# A minibinder against a Bdellovibrionales sigma subunit

A lysine near the end of the target chain sets a positive charge among hydrophobic side chains, in the middle of the surface our helical minibinder covers. The target is an RNA polymerase sigma subunit from Bdellovibrionales, or possibly one domain of it. All structures and outcomes here are computational predictions, and none has been measured in an experiment.

Target sequence: MNEVNSLASDKSEMELSKLMSKAQAGDGASYKQALTLMSGLLSKYLRNSLRRFKLPLENSEDLVQEVLLAIHQKRETYNSEQFFLPWMYAIARHKMIDYLRRAKVQRSMVSLEDELENIEALMTLESDHSLDAEKLLALLSPKQREVLQMVKIEGLSIDEVAKKTGYSASDVKVTVHRAIKSLKDQVQGGML

Starting binder: DEEDEEEYIRSLKDLKNFEDMSDDDKIEALIRMHRYVQRNGTSSPEGRQVYLMFNLARFLFFF

Predicted starting complex, target first:
Amino acid sequence: MNEVNSLASDKSEMELSKLMSKAQAGDGASYKQALTLMSGLLSKYLRNSLRRFKLPLENSEDLVQEVLLAIHQKRETYNSEQFFLPWMYAIARHKMIDYLRRAKVQRSMVSLEDELENIEALMTLESDHSLDAEKLLALLSPKQREVLQMVKIEGLSIDEVAKKTGYSASDVKVTVHRAIKSLKDQVQGGML
Amino acid sequence: DEEDEEEYIRSLKDLKNFEDMSDDDKIEALIRMHRYVQRNGTSSPEGRQVYLMFNLARFLFFF
Repeated sequence: MNEVNSLASDKSEMELSKLMSKAQAGDGASYKQALTLMSGLLSKYLRNSLRRFKLPLENSEDLVQEVLLAIHQKRETYNSEQFFLPWMYAIARHKMIDYLRRAKVQRSMVSLEDELENIEALMTLESDHSLDAEKLLALLSPKQREVLQMVKIEGLSIDEVAKKTGYSASDVKVTVHRAIKSLKDQVQGGML
Repeated sequence: DEEDEEEYIRSLKDLKNFEDMSDDDKIEALIRMHRYVQRNGTSSPEGRQVYLMFNLARFLFFF
């Protein structure tokens, strides 16, 4: 993860990176605290994802537990010189794809399995998903990047971002809208 | 087949209305843009354009 984005100044990233470094050195209390913080972040992220796929939100707690178990099993593969949140969300996305596979097969025809397998392959093959988000965020002004990172990647509410940054809630909303529009304009401009 | 993929990608209108697409359509778009980039690379302006579209669509869909 490059230091050119606002992730380096994010409090959750800073705290989780610190806690996980201590956990890798054997501090079980730090690991328990990291799991608690991860649980909150993952709950917000996974609920939004379930809503996107029109699946019941009551399953979000089970999915959070599946992701936390996967994180636990893979914890020794986390490189503490890299940002933690992109690594955590990569695992969460993989587990979300696994969940969609099970849920859609139960609720619909077997033909959906082929489509989910293509999506699973796409998500699994994208080993550098967090870096791709950084490249997009690098196209934005520092303010837009900071706000969009907090809202979209970290899942913070508009009010939470306003409190962390000192911007008004209205300014945060406008900034998110302008950031997404700027990214779309740059995609369109590449055709010229 | 390659002509079909180029026509499909043009139909996305550079993601102008991506958020309004159904989730199934968004997923198909992601898969087909990814396939296009894998086949064509990013050395050409067209490949770079689709790579930017793919990255933005992925960001909007998953974040």

That lysine, K184, starts out in a salt bridge with E19 of binder helix 1. Binder helix 2 reaches target N118, while helix 3 lays L56, F59 and L60 against largely nonpolar surface. Every mutation is in the binder, and each design is compared with the parent, the best design so far.

## Design 1: E19Q, D23F, L52I

Together, E19Q, D23F and L52I rank level with the parent, which stays. Q19 replaces the salt bridge to target K184 with a hydrogen bond. Position 23 goes from grazing target R52 to resting on L100 and K104, and I52 sits more closely against target V187. Gains and losses may cancel, but we cannot separate them.

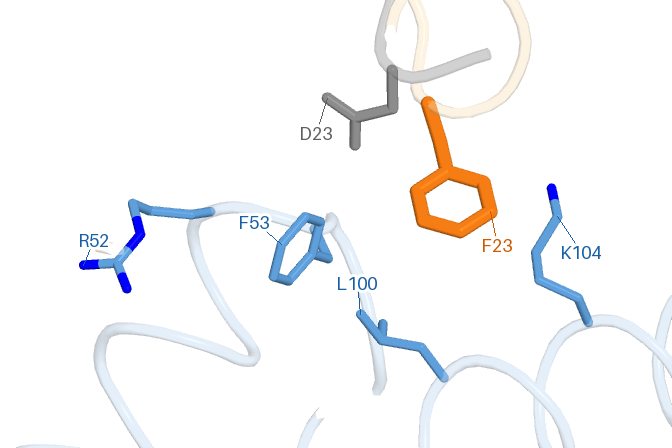
D23F beside target R52, F53, L100 and K104, with the old side chain gray, the new one orange and target residues blue. Here and below, any dashes link polar atoms that lie close in one sampled model; the text counts only contacts that most of the models share.

## Design 2: L52K

L52K makes no real difference to the ranking and is not kept. The helix 3 leucine only brushes target V187, whereas lysine lies against it, presumably using its hydrocarbon stem. This position seems tolerant.

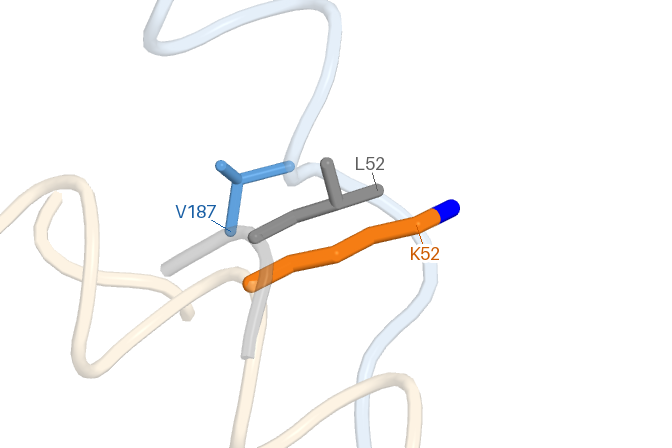
L52K next to target V187.

## Design 3: D14P, L15E, F59R

The calculation disfavors D14P, L15E and F59R together, and finds no reliable pose. In the parent, D14 contacts target Q188, L15 grazes K184, and F59 nestles among A133, L136, L148, K152 and I153. Arginine would bring charge into that mostly greasy pocket, and proline could distort helix 1. Either might contribute, as might L15E.

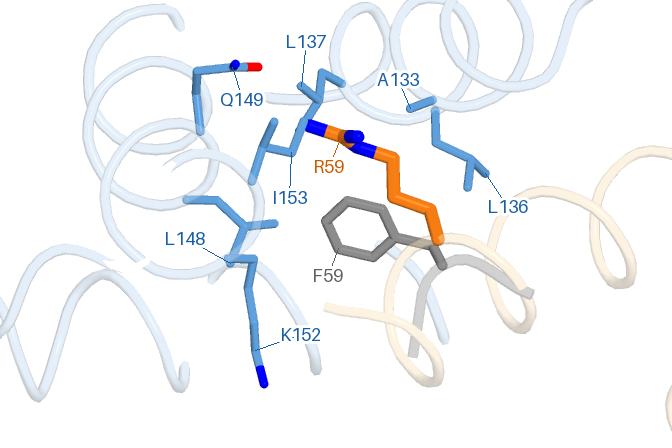
F59R laid onto the parent's pose, among target A133, L136, L137, L148, Q149, K152 and I153.

## Design 4: L15I

L15I ranks better and becomes the parent. Where leucine skimmed target K184, isoleucine packs against Q188, which binder D14 no longer contacts. Binder R58 also gains a hydrogen bond to the backbone of target H129. Isoleucine branches closer to the main chain than leucine does, which may fit this spot on helix 1 better.

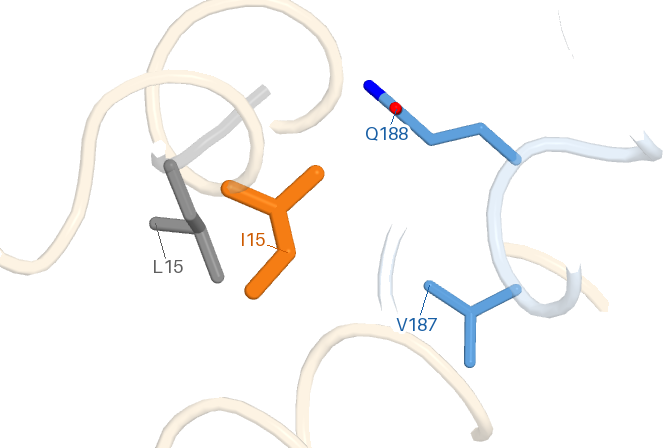
L15I beside target V187 and Q188.

## Design 5: I15R

With I15R, the modelled interaction gets weaker. Packing on target Q188 gives way to glancing contact with G190 and M191. The binder shifts, its H34 gaining a hydrogen bond to the backbone of target L125 while R58 loses the one to H129. A long, charged side chain seems a poor substitute for compact packing.

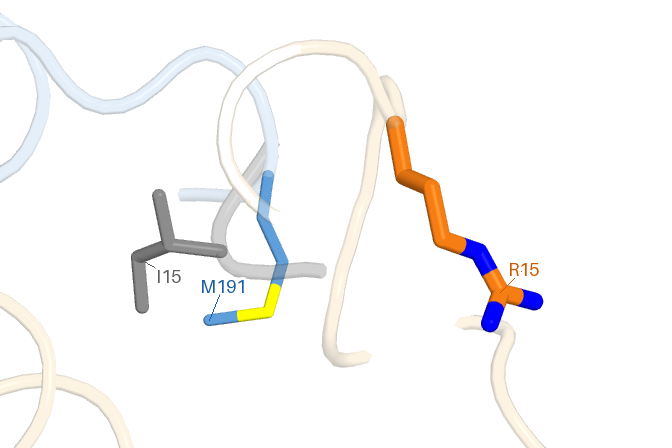
I15R near target M191, with the old binder laid onto the new pose.

## Design 6: F63L

The predicted effect of F63L is negative. The binder's terminal phenylalanine touches target K152 and I153, but leucine keeps only K152, and binder R58 again loses its bond to H129. The larger ring probably spans surface that leucine cannot reach.

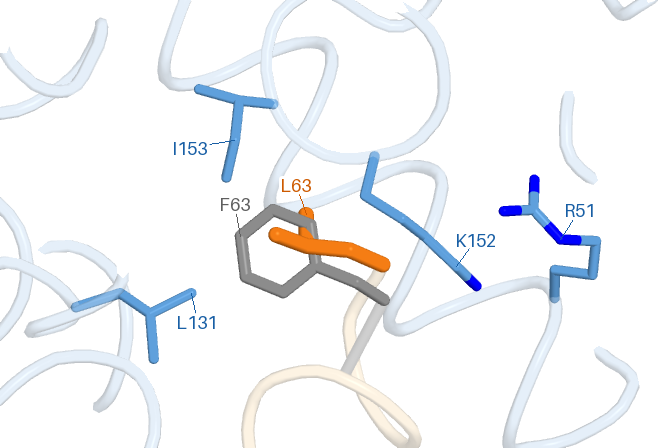
F63L with target R51, L131, K152 and I153.

## Design 7: Q49L

Q49L ranks worse than the parent. On helix 3, glutamine hydrogen-bonds to the backbone of target Q188. Leucine packs against V187 instead, but its side chain cannot form hydrogen bonds, and the nonpolar contact apparently does not repay that loss.

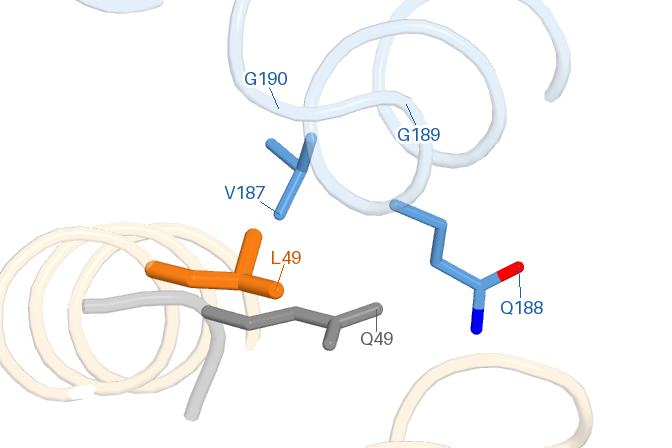
Q49L beside target V187, Q188, G189 and G190.

## Design 8: E19T

E19T is strongly disfavored by the calculation, which cannot place the binder with confidence. Threonine lacks both the charge and the reach that let glutamate pair with target K184. Glutamine kept a hydrogen bond in design 1 without an overall penalty, so reach may matter as much as charge, although other mutations accompanied it.

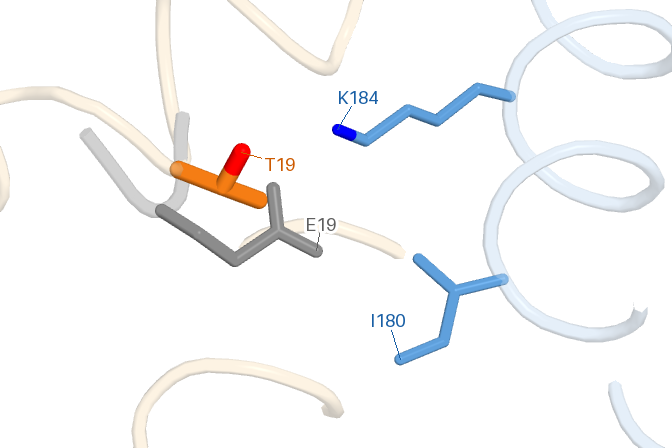
E19T laid onto the parent's pose, near target I180 and K184.

## Design 9: K16M, I27F

K16M with I27F leaves the ranking about where it was, so the parent stands. Position 16, previously in faint contact with target K184 and Q188, now bonds to K184 through its backbone. On helix 2, position 27 moves from target N118 to the hydrophobic I119 and L122. The pose shifts and binder F61 leaves L122, so the new packing may be merely an exchange.

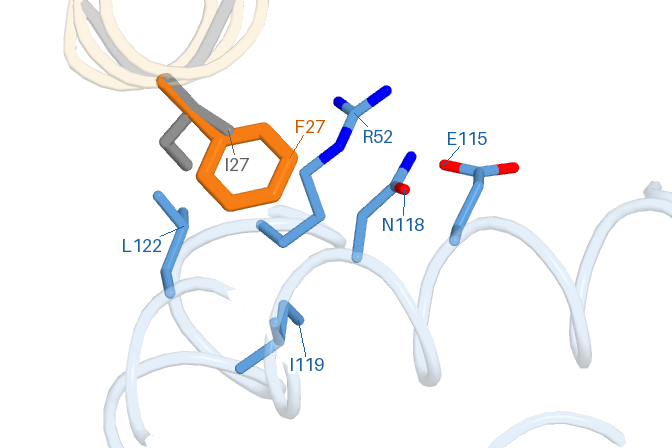
I27F near target R52, E115, N118, I119 and L122, with the old binder laid onto the new pose.

## Design 10: I15T

I15T weakens the modelled interaction and leaves the pose uncertain. Threonine branches like isoleucine but is smaller and polar. Branching alone therefore seems insufficient, and packing against target Q188 probably needs nonpolar bulk too.

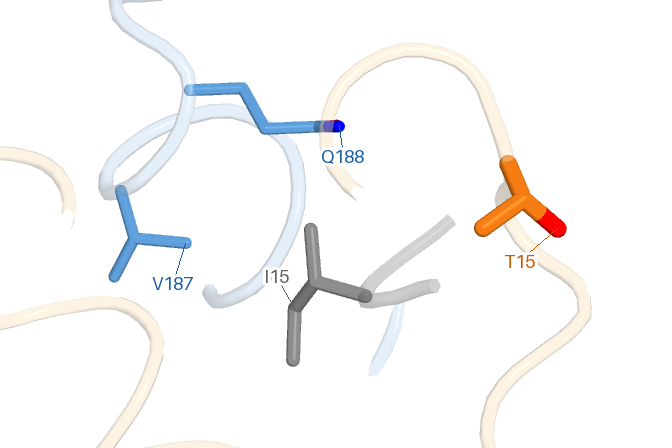
I15T laid onto the parent's pose, beside target V187 and Q188.

## Design 11: F18K, L56I, R58L

Combining F18K, L56I and R58L has a large negative predicted effect, with no dependable pose. In the parent, L56 fits against target L183, K184 and V187, while R58 bonds to the H129 backbone and lies on L131. F18 has no lasting target contact but could support the binder's fold. The damage cannot be assigned to any one mutation.

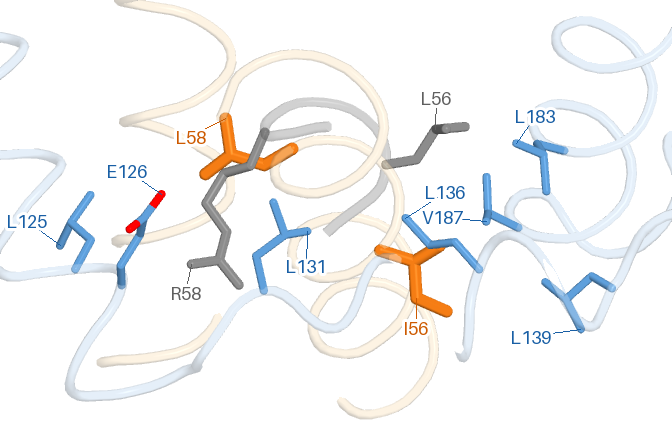
L56I and R58L laid onto the parent's pose, with target L125, E126, L131, L136, L139, L183 and V187.

## Design 12: K16N

K16N is disfavored by the calculation. Lysine lightly touches target K184 and Q188, while asparagine holds no consistent contact. The binder shifts, and R58 trades its bond to target H129 for a salt bridge with D132. Simply removing the positive charge near K184 does not help, and the contacts give no clear reason for the decline.

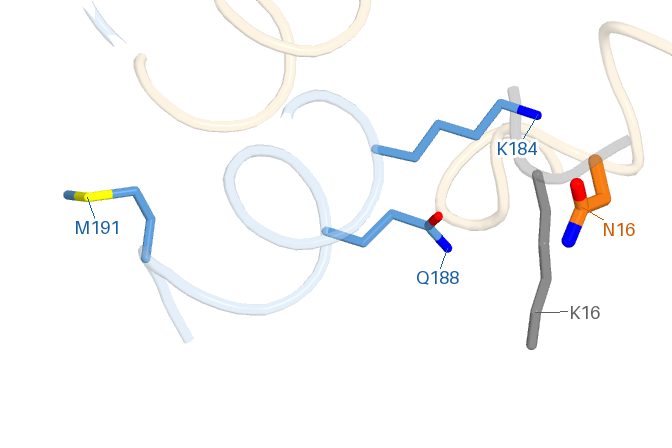
K16N near target K184, Q188 and M191.

## Design 13: K26Q, I27L

The pair K26Q and I27L ranks far better and is carried forward. K26 had no stable partner, but Q26 hydrogen-bonds to target R52. Position 27 leaves N118 for the hydrophobic F53 and I119. In the shifted pose, binder D24 forms a salt bridge with target K54, while R58 gives up its bond to H129, which is evidently dispensable.

Removing a positive charge near this basic patch and giving leucine nonpolar neighbors both make chemical sense, though neither mutation is tested alone.

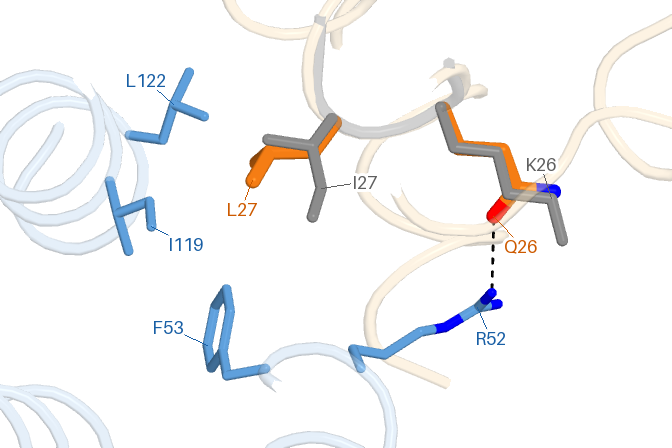
I27L and K26Q with target R52, F53, I119 and L122, the old binder laid onto the new pose.

## Design 14: I15Y, E19D, R58I

The modelled interaction becomes much weaker with I15Y, E19D and R58I, and no convincing pose emerges. Tyrosine is much bulkier than the isoleucine on target Q188, aspartate shortens the reach toward K184, and I58 cannot keep the parent's salt bridge with target D128. Any of these could contribute.

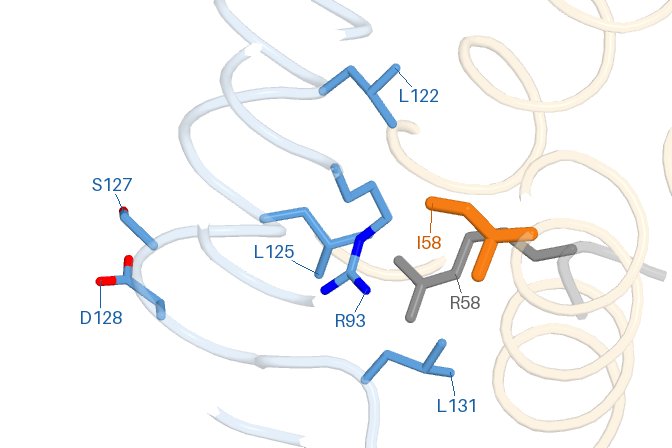
R58I with target R93, L122, L125, S127, D128 and L131.

## Design 15: N17V

N17V ranks far worse. Neither side chain has a lasting target contact, yet the pose shifts. The backbones of binder L12 and K16 lose their hydrogen bonds to target Q188 and K184, and D24 loses its salt bridge to K54. The effect is probably indirect, perhaps through the local shape of helix 1.

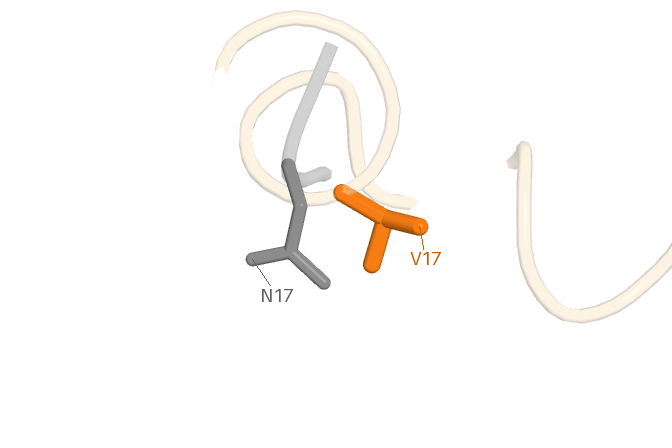
N17V with the old binder laid onto the new pose, and no target residue close enough to draw.

## Design 16: K16D, I31M, F54L

The calculation favors K16D, I31M and F54L together, giving a new parent. D16 keeps the backbone bond to target K184 and adds a hydrogen bond to Q188. M31 extends its packing from target N118 to E115. L54 only skims target L122, where phenylalanine covered L122 and L125, and binder F59 regains target L136. An acid near K184 may offer something asparagine could not, but the credit belongs to the set.

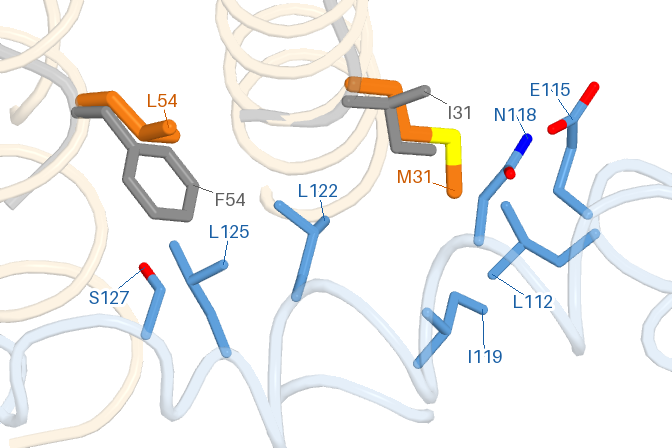
I31M and F54L with target L112, E115, N118, I119, L122, L125 and S127.

## Design 17: K13L

For K13L, the predicted effect is strongly negative. Lysine has no steady partner, whereas L13 bonds to target Q188 through its backbone. However, binder L12 loses its own bond to Q188, and I15 and Q49 stop packing there. The new contact seems to come at the cost of a better arrangement.

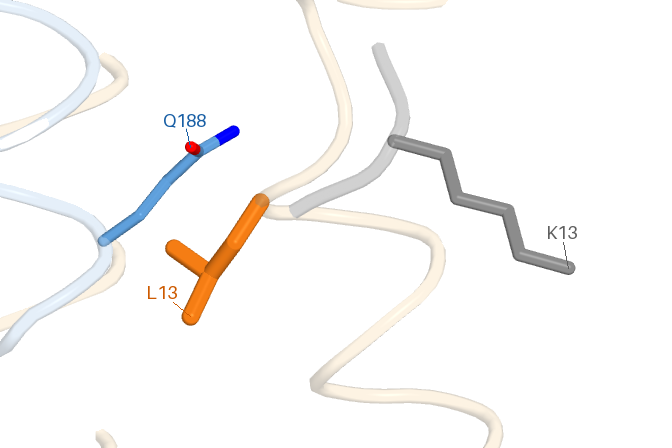
K13L near target Q188, with the old binder laid onto the new pose.

## Design 18: L27P

L27P makes the modelled interaction far weaker. Leucine rests on target I119, while proline scarcely reaches L122. Binder D23 loses its salt bridges to target R51 and R52, and Q26 its hydrogen bond to R52. Proline lacks a backbone NH and probably distorts this part of helix 2.

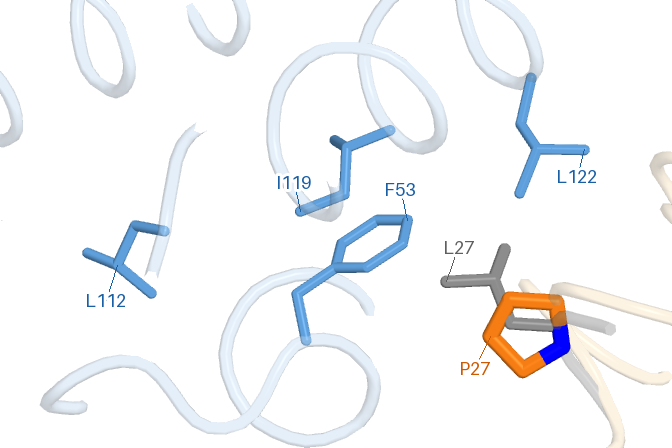
L27P with target F53, L112, I119 and L122.

## The best design

Design 16 is the best overall, carrying L15I, K16D, K26Q, I27L, I31M and F54L. It ranks far above the start, and its interface is predicted with confidence.

Final binder: DEEDEEEYIRSLKDIDNFEDMSDDDQLEALMRMHRYVQRNGTSSPEGRQVYLMLNLARFLFFF

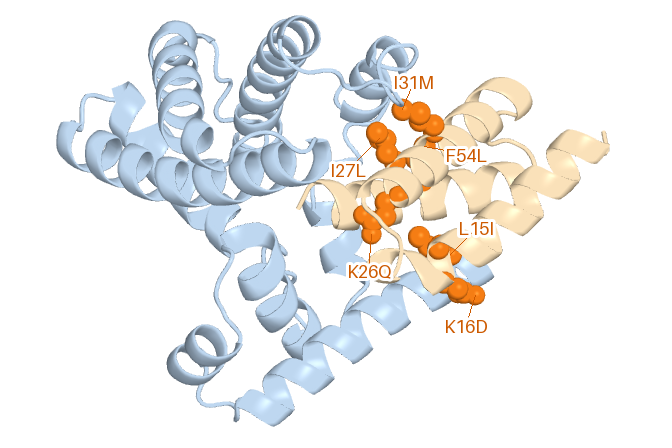
The final complex, with the target pale blue, the binder pale orange and side chains that differ from the start as orange spheres.

## What this target wants

Around target K184 and Q188, the predictions favor a long polar side chain at binder position 19, such as the salt-bridging glutamate, along with isoleucine at 15 and a hydrogen-bonding glutamine at 49. Aspartate at 16 fits too, though it is tested only in combination.

At the target's basic R51, R52 and K54, the favored design offers acidic D23 and D24 and neutral Q26, with L27 and M31 covering the surface around target I119 and N118. Helix 3 supplies the hydrophobic center: L56 on target L183 and V187, F59 in the pocket by L148, and L60 on I180. These rest mainly on modelled contacts, while the preference for phenylalanine over leucine at 63 has a direct comparison behind it.

The predictions argue against threonine at 19, arginine or threonine at 15, asparagine at 16, leucine at 49 and proline at 27. They also disfavor hydrophobic replacements for binder K13 and N17, which seem to matter even without steady contact with the target.